The target is a GPW/gp25 family protein from Paracoccaceae.

Target sequence: MTGLSRLTARAIDPDRHLAQSIVDILTTPRGSRVMRRDYGSDLPELIDAPLNGETVVDVFAATAEALDAWEPRLRLRRVEIGAAAAGTMSLVLTGEVGGHPGSFEVSL

Starting nanobody, numbered sequentially along the chain: EVQLVESGGGLVQAGGSLRLSCAASGSTVRIKYVGWYRQAPGKQRVVVASISEDGSIDYSNSVKGRFTISRDNAKNTVYLQMNSLKPEDTAVYYCWLFESRTVAYWGQGTQVTVSS

Predicted structure:
């Protein structure tokens, strides 16, 4: 059972669980969950707006607010807007997880 | 990479004043968009004040007339002058800046506590 044991041990990946949580938080519109109406972010509403000085502030604020509320394991330090087009956006999030650097990409 | 360091927080009585500073260091940083967020206990972060790329200044309604944001580009430093402080202003205050229109950074925060 040597190969199976190693695969099973490697299937437990806390970074994968954290990345899934971050994606779920940022891509879930606030108010869309029946039992948790404040869960999620305003990002799905913001991706249709023109990207300019005012709207980028809203994007960065919504990202920080949602992660502070729902994923405290990540201490967010940096957000980069990657690709952006009408109705689509990617974000690269950089921060600290358990005292160590972490980086996550989210497509909206 | 840009590093932001906030200072100037502390304990102050209601009606008092504090001046927060946010120093940016790192590569060749030119401050394009800057602002201050605060996070009150049990609340999400909210924008308090910002300076847009064109120099336009915006404040939240809760701080208009009491807070003044400014910047010193020669020192790569952003300030928040907070006057007529209220207990409701108690929060951790974070500065942020855009290095470009696509990259934002936050600092570690500075605690402001306003006692009644």
């Amino acid at each position: 059972m040597t190969g199976l044991s190693r695969l099973t041990a490697r299937a437990i990946d806390p970074d994968r669980h954290l990345a899934q949580s971050i994606v779920d938080i940022l891509t879930t519109p606030r108010g869309s969950r029946v039992m948790r109406r404040d869960y999620g972010s305003d990002l799905p509403e913001l991706i249709d707006a023109p990207l300019n000085g005012e709207t980028v502030v809203d994007v960065f604020a919504a990202t920080a607010e949602a992660l502070d509320a729902w994923e405290p394991r990540l201490r967010l330090r940096r957000v980069e807007i990657g690709a952006a087009a009408a109705g689509t956006m990617s974000l690269v999030l950089t921060g600290e997880v358990g005292g160590h650097p972490g980086s996550f990409e989210v497509s909206l | 990479e840009v590093q932001l360091v906030e200072s100037g927080g502390g304990l102050v009585q209601a009606g008092g004043s504090l001046r927060l500073s946010c120093a940016a260091s790192g590569s060749t940083v030119r401050i394009k968009y800057v602002g201050w967020y605060r996070q009150a206990p049990g609340k999400q972060r909210v924008v308090v004040a910002s300076i847009s790329e064109d120099g336009s200044i915006d404040y939240s309604n809760s701080v208009k007339g009491r807070f003044t944001i400014s910047r010193d580009n020669a020192k790569n430093t952003v300030y928040l002058q907070m006057n007529s402080l209220k207990p409701e202003d108690t929060a951790v205050y974070y500065c942020w800046l855009f290095e470009s229109r696509t990259v934002a950074y936050w600092g570690q925060g500075t605690q402001v506590t306003v006692s009644s």

All structures and binding outcomes here are computational predictions, and none has been measured.

The first mutant is T102V + V103D, in the binder's CDR3. T102 packs against target I81 and shares a backbone hydrogen bond with it, while V103 rests on target R78 and E80. The pair is expected to hurt binding, and no reliable pose emerges. Aspartate may be repelled by E80, but the two mutations cannot be judged separately.

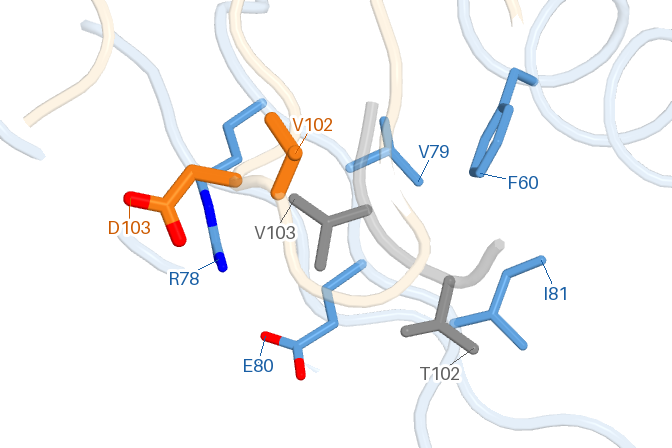
T102V + V103D overlaid on the earlier pose near target R78, E80 and I81, with old side chains gray, new ones orange and target residues blue. Here and below, any dashes link polar atoms that lie close in one sampled model; the text goes by what most predictions agree on, which may be fewer bonds.

F98H + A104I also changes CDR3. F98 covers V56, V57 and F60 on a target helix, while A104 touches F60 and hydrogen-bonds through its backbone to target V79. This mutant is expected to hurt, and its placement is uncertain. Histidine may be too polar for the hydrophobic patch, or isoleucine too bulky beside the target strand.

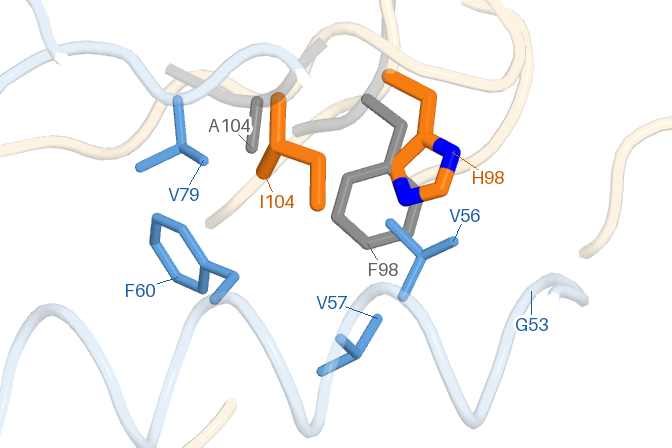
F98H + A104I beside target V56, V57, F60 and V79.

V103Y alone replaces the valine lying on target R78 and E80. The change is expected to hurt and yields no dependable pose. A large ring may fit poorly where a compact side chain sat.

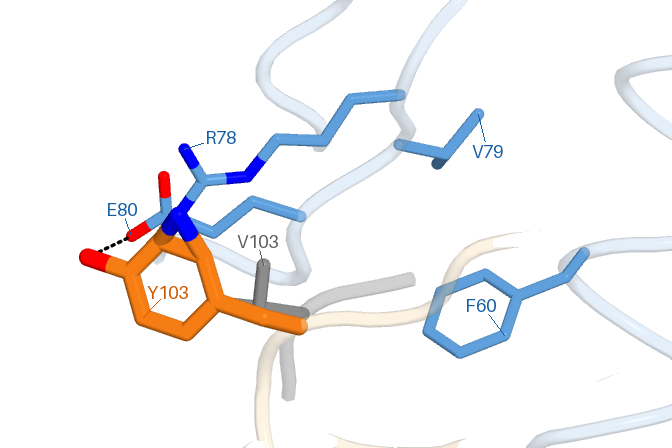
V103Y near target R78, V79 and E80.

T102Y + A104Y alters the residues whose backbones pair with target I81 and V79. Binding is expected to suffer, again without a trustworthy model of the complex. Either tyrosine could crowd the strand pairing.

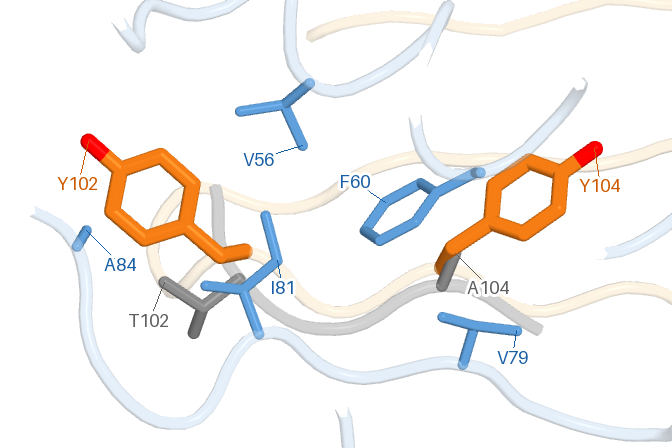
T102Y + A104Y near target F60, V79 and I81.

F98A removes the ring that covers target V56, V57 and F60. It is expected to make little difference, so the starting design remains the current lead. Alanine retains only the F60 contact, suggesting that the ring's wider reach brings little net benefit.

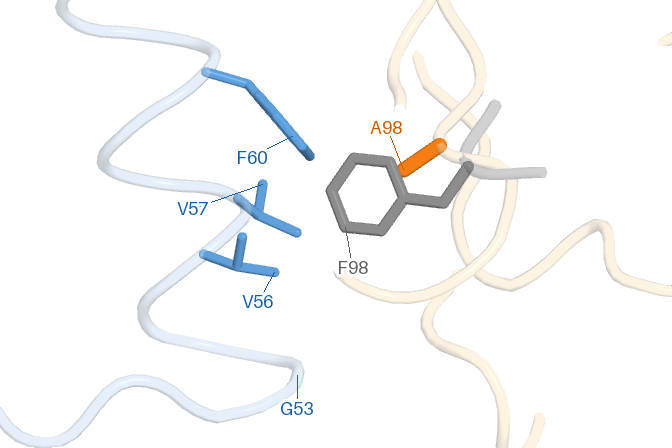
F98A facing target V56, V57 and F60.

V103S puts a small polar residue in place of the valine on target R78 and E80. This is expected to hurt, and the binder cannot be placed with confidence. Together with the tyrosine result, it suggests that position 103 needs a moderately sized nonpolar group against the carbon stems of those charged residues.

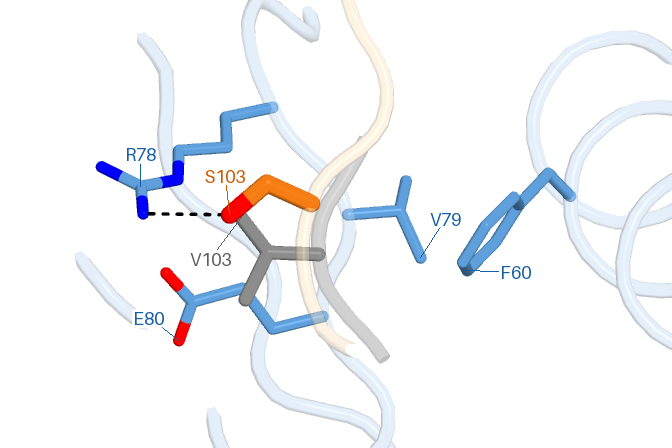
V103S near target R78, V79 and E80.

W96M replaces a CDR3 tryptophan that packs against target V57. The mutation is expected to help, and this mutant becomes the current lead. Methionine only grazes V57 and F60. In the binder's framework, Q44 gains a hydrogen bond to target E65, while W106 loses packing on F60 and V79. A slimmer, flexible side chain may let the binder settle differently against the helix.

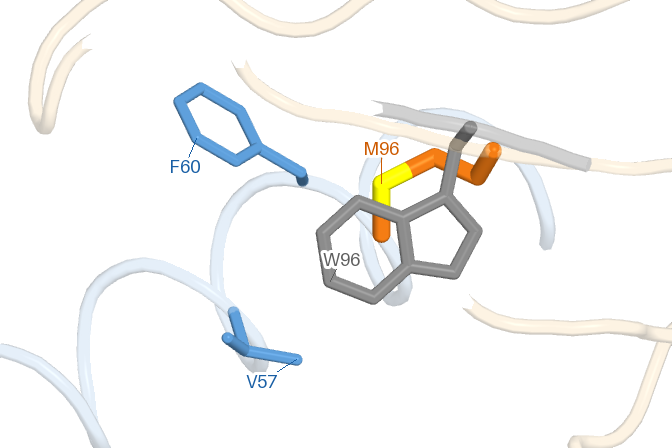
W96M beside target V57 and F60.

R101N + V103I changes an arginine that brushes target G53, V56, F60 and I81, along with the valine on R78 and E80. The pair is expected to help, and both mutations join the current lead. N101 lightly touches V56 and F60, I103 keeps the valine's partners, and framework Y37 loses its packing on target A61. Isoleucine may fill the site better, or removing a charge near hydrophobic residues may matter; neither mutation is tested alone.

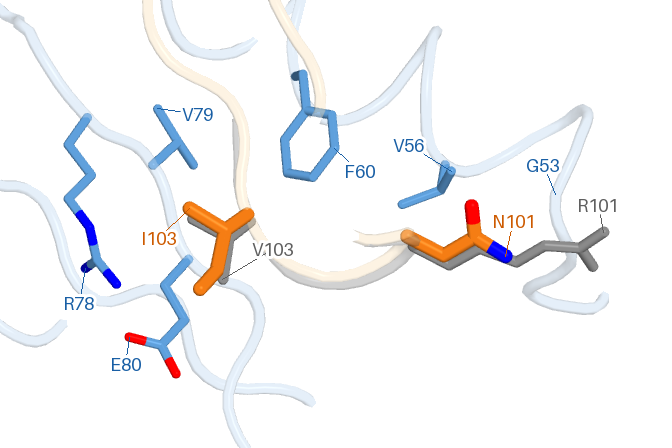
R101N + V103I near target V56, F60, R78 and E80.

T102E changes a threonine whose contact in the current lead is its backbone hydrogen bond to target I81. It is expected to hurt. Glutamate preserves that bond, so the contacts do not explain the decline.

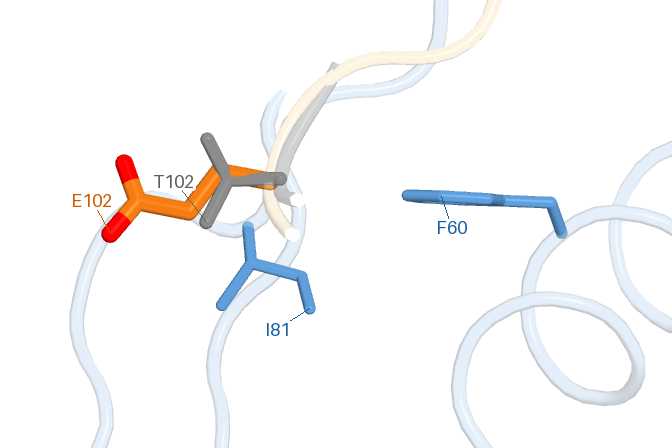
T102E beside target F60 and I81.

R30S alters a residue in the binder's CDR1 that has no consistent contact with the target. No real change in binding is expected, and the mutation is not kept. Serine also makes no lasting contact, as befits a position outside the interface.

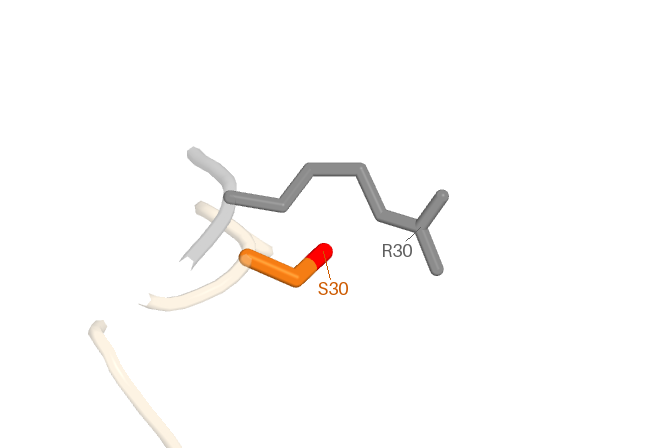
R30S in the binder, with no target residue close enough to draw.

N101M + Y105E replaces the asparagine grazing target V56 and F60 and a CDR3 tyrosine that both packs against and hydrogen-bonds to target R78. The combination is expected to hurt. M101 reaches target N52 and G53, and E105 keeps the R78 packing while forming a salt bridge with it. Binder W106 gains contact with R78 and V79 but leaves A61, and binder R45 loses its packing on E65. An exposed salt bridge may be a poor exchange for a ring lying against arginine, although M101 could also be responsible.

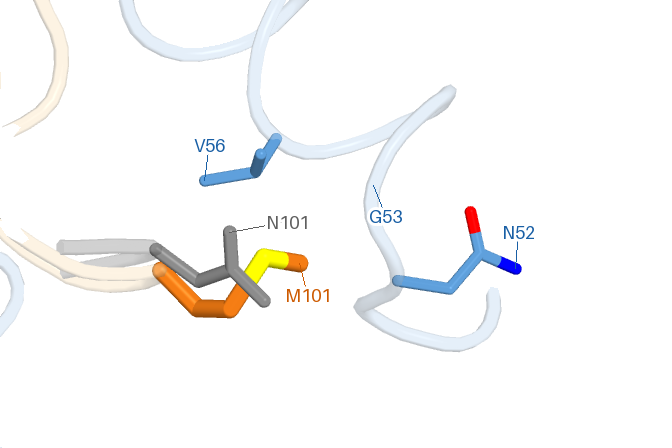
The N101M mutation near target N52, G53 and V56.

F98L replaces the phenylalanine that now rests on target V57 and F60. It is expected to help greatly and is carried into the current lead. Leucine packs on F60 alone, and binder Y37 regains target A61. Since alanine was tolerated in the starting design, the ring seems dispensable; leucine may supply useful hydrophobic bulk while letting its neighbors seat better.

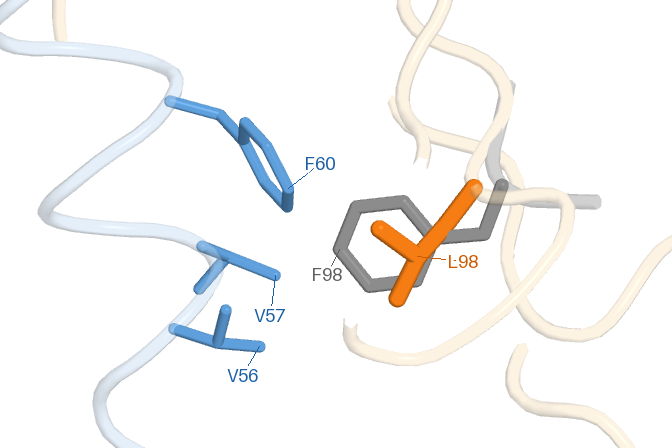
F98L facing target V56, V57 and F60.

E53D + T102E pairs a change in CDR2, where E53 has no stable target contact, with one at the threonine that now both packs against and hydrogen-bonds to target I81. The expected effect is negligible, and neither mutation is kept. D53 remains uninvolved. E102 keeps the backbone bond but loses the packing, while binder N101 gains packing on target V56, which might compensate.

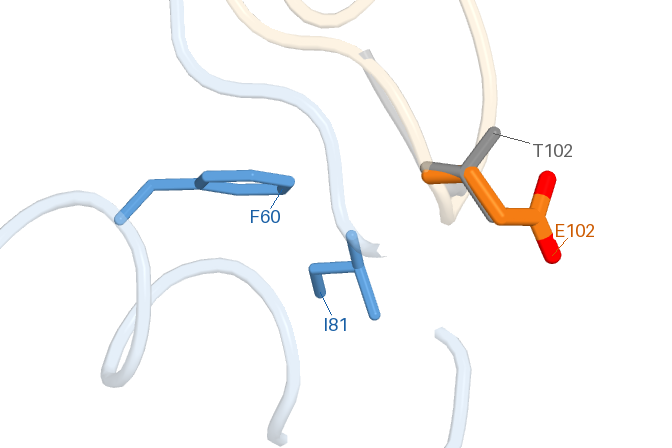
The T102E mutation beside target F60 and I81.

I103D + Y105E replaces the isoleucine on target R78 and E80 and the tyrosine on R78. This mutant is expected to hurt badly, and no convincing pose is found. Acids might seem natural partners for arginine, but these remove nonpolar surface and bring negative charge near E80, which probably outweighs the attraction.

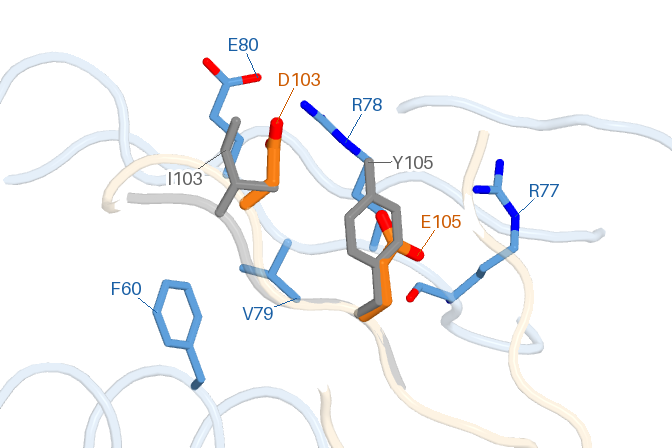
I103D + Y105E overlaid on the earlier pose near target R77, R78 and E80.

L98Y + A104V changes two residues that pack on target F60, with A104 also bonded through its backbone to V79. The pair is expected to hurt severely, leaving the binding pose unresolved. Both side chains grow, so crowding around F60 is plausible. Every enlargement of A104 has come with a second mutation, however, so its own effect is uncertain.

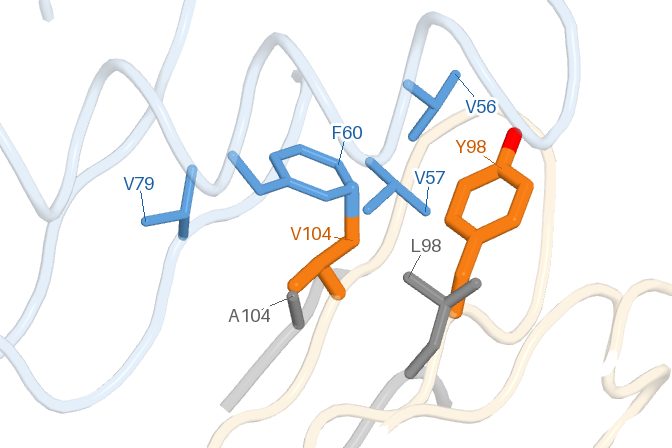
L98Y + A104V near target V56, V57, F60 and V79.

T102E is now made alone in the leucine-bearing lead, where threonine packs on target I81 and pairs with its backbone. Binding is expected to stay about the same, and threonine is retained. The backbone bond survives, but the I81 packing goes, as does the salt bridge from binder R45 to target D68. Glutamate thus ranges from unfavorable to neutral depending on the background, for reasons the contacts leave unclear.

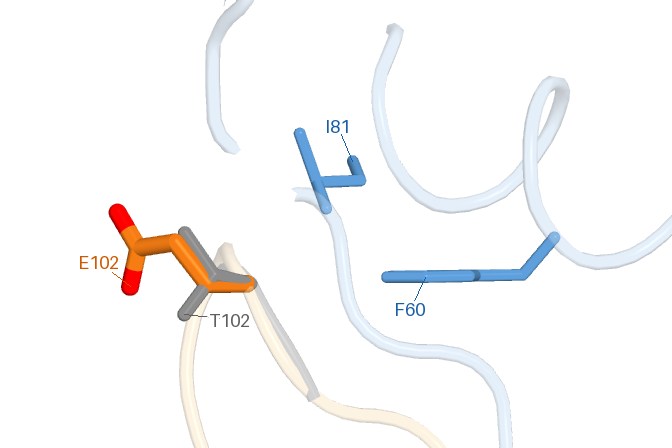
T102E next to target F60 and I81.

The best design overall carries W96M + F98L + R101N + V103I. It is predicted to bind far better than the starting nanobody, with a confidently modelled interface.

Final sequence: EVQLVESGGGLVQAGGSLRLSCAASGSTVRIKYVGWYRQAPGKQRVVVASISEDGSIDYSNSVKGRFTISRDNAKNTVYLQMNSLKPEDTAVYYCMLLESNTIAYWGQGTQVTVSS

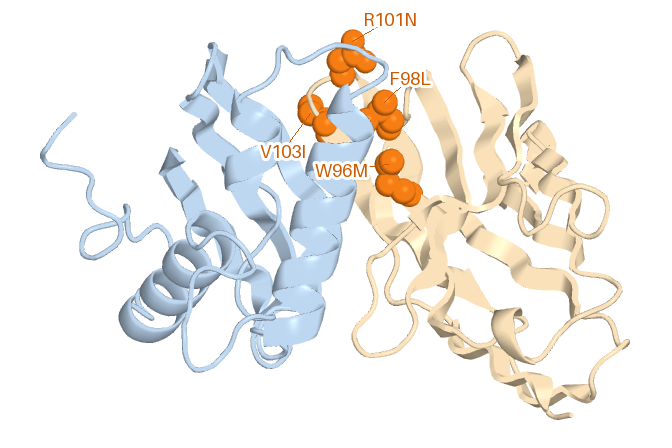
The final complex, with the target pale blue, the binder pale orange and the side chains that differ from the start shown as orange spheres.

The predictions favor a binder that pairs with the target's strand while packing against the neighboring helix. The backbones of binder T102, A104 and W106 hydrogen-bond to target I81, V79 and R77. Along this stretch, the favored side chains are threonine at 102, a branched hydrophobic residue at 103, alanine at 104 and tyrosine against target R78 at 105. On the helix, target V57 and F60 are best met by the nonaromatic hydrophobic residues M96 and L98, with binder W106 covering F60, A61 and A64. Framework contacts, which no mutation tests directly, complete the interface: binder R45 and Y94 engage target D68, Q44 bonds to D42, and E1 pairs with R77.

The predictions argue against serine or tyrosine at 103 and find no gain from glutamate at 102. On the weaker evidence of paired mutations, they favor asparagine at 101 and discourage acids at 103 and 105, polar rings at 98 and anything larger than alanine at 104.